# Varying a nanobody against a bacterial pyrophosphokinase

Our target is bacterial 2-amino-4-hydroxy-6-hydroxymethyldihydropteridine pyrophosphokinase.

Target sequence: MANRVIIGLGSNINPEQNIREAFEILDSRYGLLKSSGPVKTSPIGITDQPDFYNAVGLIEFSLSANELKKQLKGIEDEMGRDRNRPKYGPREIDLDILLWNGEVVDEDYYEREFLQQLVKEIRK

Starting nanobody, numbered sequentially along its chain: EVQLVESGGGVVQPGGSLRLSCAASGFTISNYYLYWYRQAAGIERELIAAIFRSGATMYVDSVKGRFTISRDNSENTMYLQMNSLRAEDTGLYYCATSNPKRRGGDIDYWGQGTLVTVSS

Every structure here, and every gain, loss or tie, is computed rather than measured.

(1) We begin in the binder's CDR3 loop, changing serine 98 to arginine. The serine hydrogen-bonds to Glu24, on a target helix. In this mutant, predicted binding is greatly diminished. No reliable bound arrangement emerges. Arginine could in principle pair with glutamate, but it is probably too long for this spot.

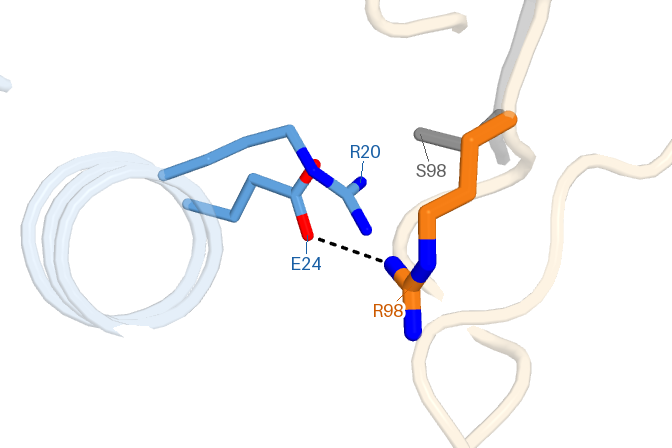
Serine 98 to arginine near target Arg20 and Glu24, with the old side chain gray, the new one orange and target residues blue. Throughout, dashed lines are the polar contacts of just the one model drawn; the discussion ignores those that don't recur across predictions.

(2) In CDR1, we change tyrosine 33 to tryptophan. The tyrosine lies against target Glu24 and Asp27, and hydrogen-bonds to Asp27 and the backbones of Glu24 and Ser28. Due to this change, the modelled interaction is reinforced, and the variant becomes our incumbent, the design we build on. Trp33 gives up the backbone bonds, keeps the other contacts and extends its packing to Ser28. Binder Arg53 gains a bond to the target's Asp27 backbone, while binder Tyr35 loses one to Arg20. The broader ring plausibly covers the helix better while still donating a hydrogen bond.

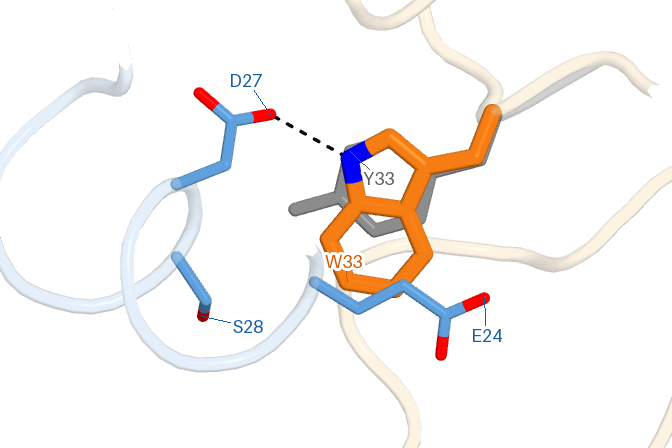
Tyrosine 33 to tryptophan, with target Glu24, Asp27 and Ser28.

(3) In CDR2, we change phenylalanine 52 to glutamate. The ring rests on target Phe23, Glu24 and Leu32. Carrying glutamate, the nanobody is predicted to be a far weaker binder than the incumbent. It cannot be placed with confidence, probably because an aromatic ring has given way to a negative charge beside nonpolar residues and another glutamate.

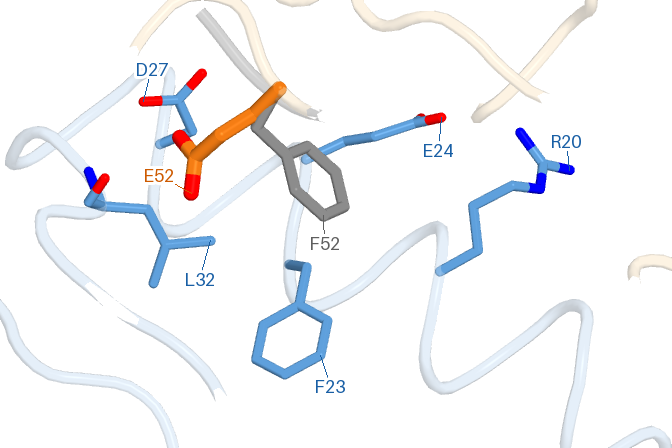
Phenylalanine 52 to glutamate, laid onto the earlier pose, with target Phe23, Glu24 and Leu32.

(4) Now take glycine 105 to proline, in CDR3. The glycine's backbone hydrogen-bonds to target Arg20. With proline, the computed complex appears much less stable than the incumbent's. Its geometry is uncertain, but proline restricts the backbone and may forbid the loop shape that reaches Arg20.

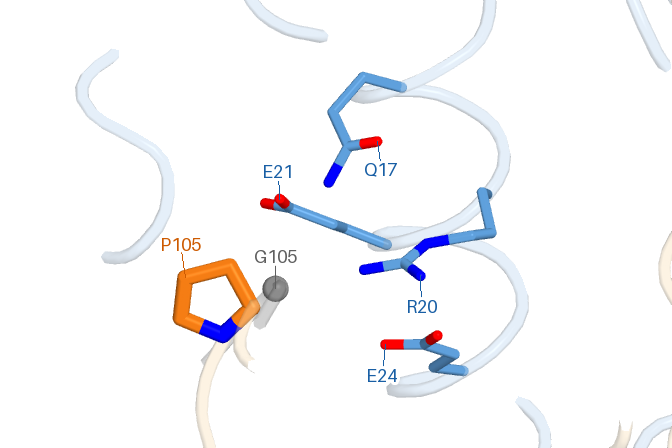
Glycine 105 to proline, with target Gln17, Arg20, Glu21 and Glu24.

(5) Next is phenylalanine 52 to leucine, replacing the ring that meets target Phe23, Glu24 and Leu32. For this change we compute much weaker binding. No dependable complex is found. Leucine is nonpolar too, so greasiness alone seems insufficient here.

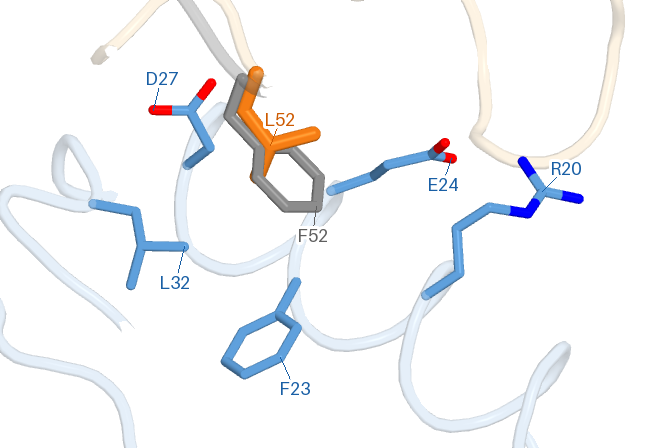
Phenylalanine 52 to leucine, with target Phe23, Glu24 and Leu32.

(6) We change isoleucine 107 to tyrosine, in CDR3, where the isoleucine only grazes target Arg20. For this variant, predicted affinity stays about level, and we keep the incumbent. Tyr107 both leans on Arg20 and hydrogen-bonds to it. Perhaps the cost of stripping water from these polar groups cancels the benefit.

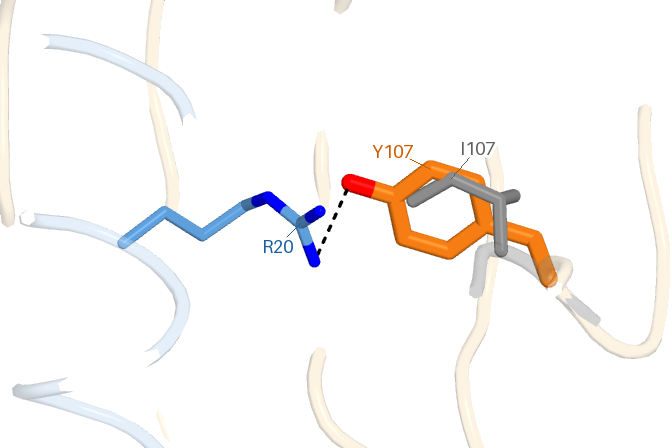
Isoleucine 107 to tyrosine, with target Arg20.

(7) Consider tyrosine 35 to methionine, in CDR1. The tyrosine sits against target Arg20 and hydrogen-bonds to Glu24. In this mutant, predicted binding is diminished. Met35 still touches Arg20 but has no hydroxyl to offer Glu24, and that missing bond is the likely cost.

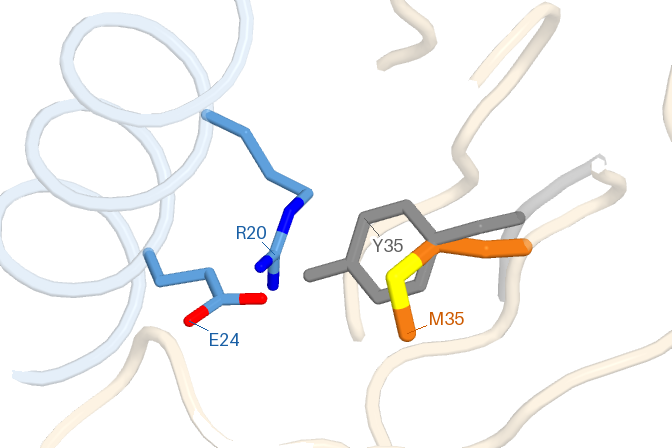
Tyrosine 35 to methionine, with target Arg20 and Glu24.

(8) We change phenylalanine 52 to glutamine, opposite target Phe23, Glu24 and Leu32. Due to this change, the modelled interaction is severely undermined. There is no trustworthy pose to inspect. Glutamine is neutral, which suggests that glutamate's trouble went beyond its charge.

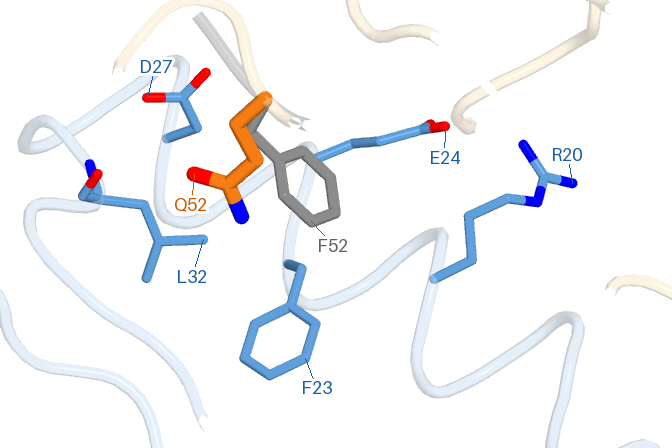
Phenylalanine 52 to glutamine, laid onto the earlier pose, with target Phe23, Glu24 and Leu32.

(9) Against that same target patch, we change phenylalanine 52 to isoleucine. Carrying isoleucine, the nanobody is expected to bind far more weakly than the incumbent. Its placement is again unresolved. Charged, polar and aliphatic replacements all fare badly, so the patch seems to need the size and flat face of the ring.

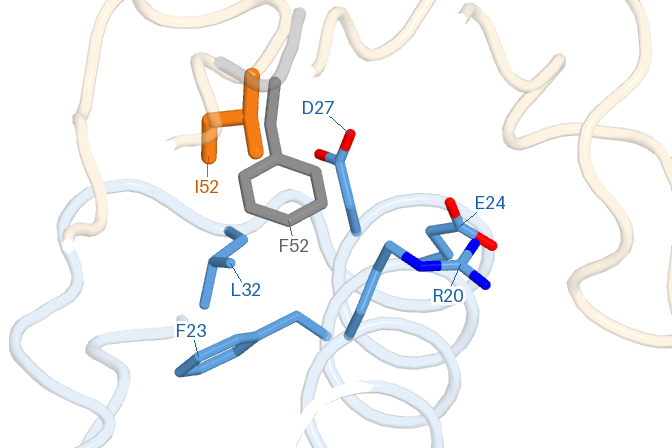
Phenylalanine 52 to isoleucine, with target Phe23, Glu24 and Leu32.

(10) In CDR3, we change asparagine 99 to aspartate. The asparagine has no lasting contact with the target. With aspartate, the computed complex appears more stable, and this variant becomes the incumbent. Asp99 makes no lasting contact either, so the contacts do not explain the gain. An effect on loop shape is one possibility.

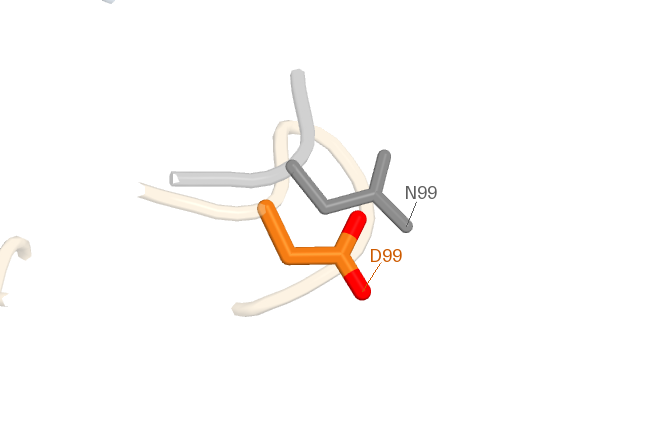
Asparagine 99 to aspartate, with no target residue close enough to draw.

(11) Along the same loop, we change glycine 104 to asparagine. This glycine does not consistently touch the target. Here we compute tighter binding, so Asn104 joins Trp33 and Asp99 in the incumbent. The asparagine finds no steady target partner. It may limit the loop's flexibility, though the contacts offer no evidence for that.

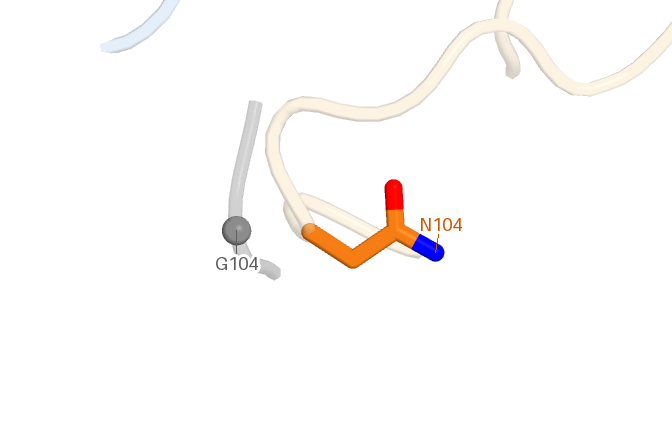
Glycine 104 to asparagine, with no target residue close enough to draw.

(12) Now take methionine 58 to glutamate, in CDR2. The methionine nestles among target Glu16, Ile19, Arg20, Phe23 and Pro38. For this variant, predicted affinity falls far below the incumbent's. No convincing bound structure emerges. Burying a carboxylate against Ile19, Phe23 and Pro38 is probably costly, even with Arg20 nearby.

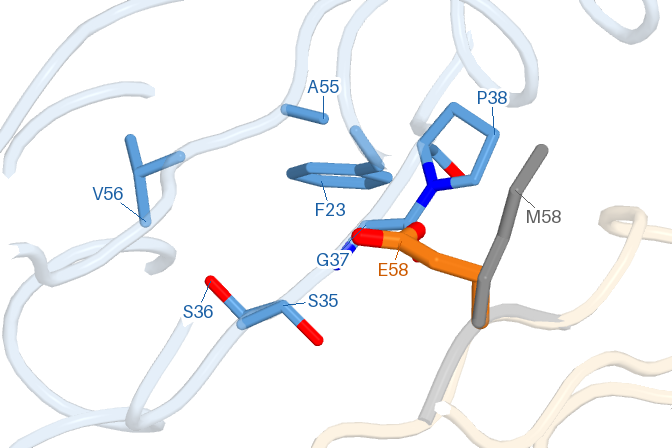
Methionine 58 to glutamate, laid onto the earlier pose, with target residues including Phe23, Ser35 and Pro38.

(13) We change isoleucine 107 to glutamine, where the binder just brushes target Arg20. In this mutant, predicted binding is sharply diminished. Gln107 holds no steady contact, and the interface shifts. Binder Tyr37 and Ser98 gain hydrogen bonds to Arg20, and binder Arg53 bonds to target Asp27 through its own backbone instead of reaching Asp27's. Binder Met58 loses its packing against target Glu16 and Ile19. That loss may outweigh the new bonds, although how glutamine brings it about is unclear.

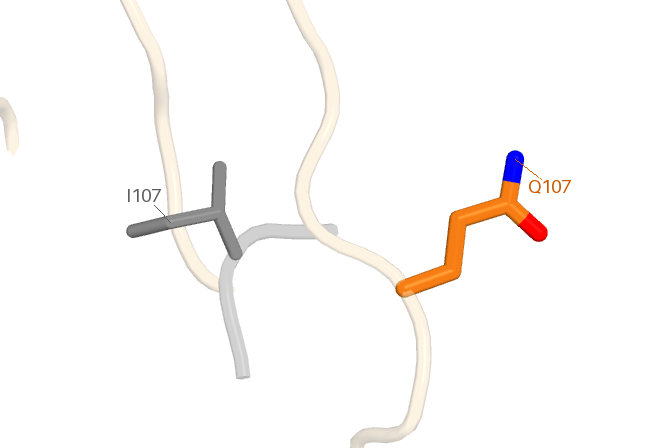
Isoleucine 107 to glutamine, with the old binder laid onto the new pose and no target residue close enough to draw.

(14) At the same glancing contact with target Arg20, we change isoleucine 107 to valine. The modelled interaction is essentially undisturbed by this change, and the incumbent stays. Val107 also only skims Arg20. Binder Tyr35 gains packing on target Glu24, binder Tyr37 a hydrogen bond to Arg20, and the binder's Asp61 backbone one to target Glu16. Isoleucine, valine and tyrosine all offer nonpolar surface, which may matter more here than reaching the target.

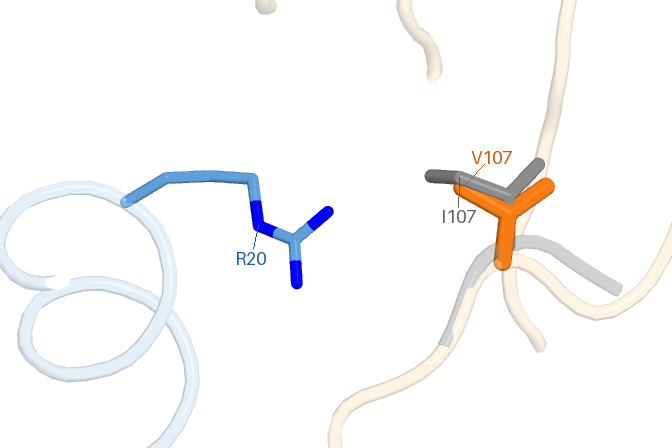
Isoleucine 107 to valine, with target Arg20.

(15) We change tryptophan 33 to asparagine. In the incumbent, the tryptophan covers target Glu24 and Ser28 and hydrogen-bonds to Asp27. Carrying asparagine, the nanobody is predicted to be a much weaker binder. Asn33 retains only the packing on Glu24. Binder Tyr35, Ser54 and Asp61 gain hydrogen bonds to target Arg20, Asp27 and the Lys40 backbone, respectively, but these apparently cannot replace the broad ring and its bond.

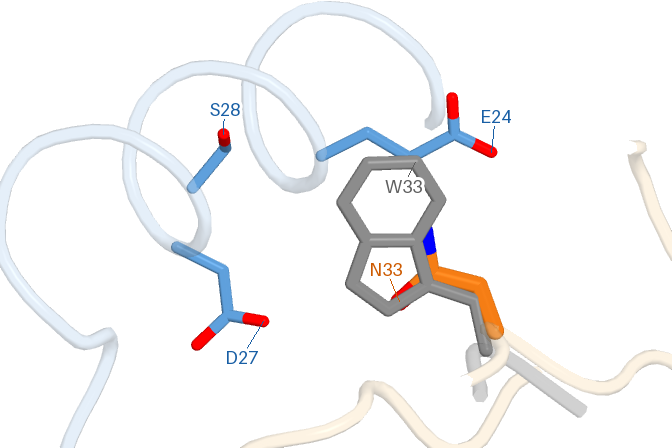
Tryptophan 33 to asparagine, with target Glu24, Asp27 and Ser28.

The best design overall is therefore variant 11, combining tyrosine 33 to tryptophan, asparagine 99 to aspartate and glycine 104 to asparagine. It is predicted to bind far better than the start, with a confidently modelled interface.

Final sequence: EVQLVESGGGVVQPGGSLRLSCAASGFTISNYWLYWYRQAAGIERELIAAIFRSGATMYVDSVKGRFTISRDNSENTMYLQMNSLRAEDTGLYYCATSDPKRRNGDIDYWGQGTLVTVSS

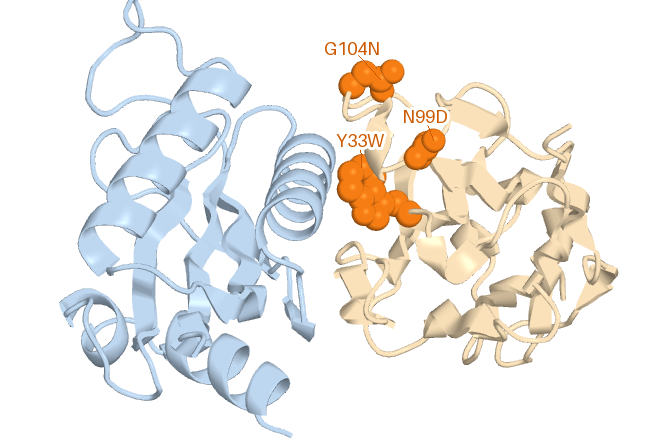
The whole final complex, with the target pale blue, the binder pale orange and the changed side chains Trp33, Asp99 and Asn104 as orange spheres.

So what does this target want? The predictions favor large aromatic and nonpolar side chains along the helix bearing Arg20, Phe23, Glu24 and Asp27. On the binder, that means tryptophan at 33 for coverage and a bond to Asp27, phenylalanine at 52 against Phe23 and Leu32, and methionine at 58 among Ile19, Phe23 and Pro38. Tyrosine at 35 supplies both packing on Arg20 and a hydroxyl for Glu24.

In CDR3, the predictions favor keeping the small Ser98 and Gly105, some nonpolar character at 107, and Asp99 and Asn104, which seem to help indirectly. They argue against losing the rings at 33, 35 or 52, and against glutamate at 58, arginine at 98, proline at 105 and glutamine at 107. Extra hydrogen bonds alone are no assurance of tighter predicted binding.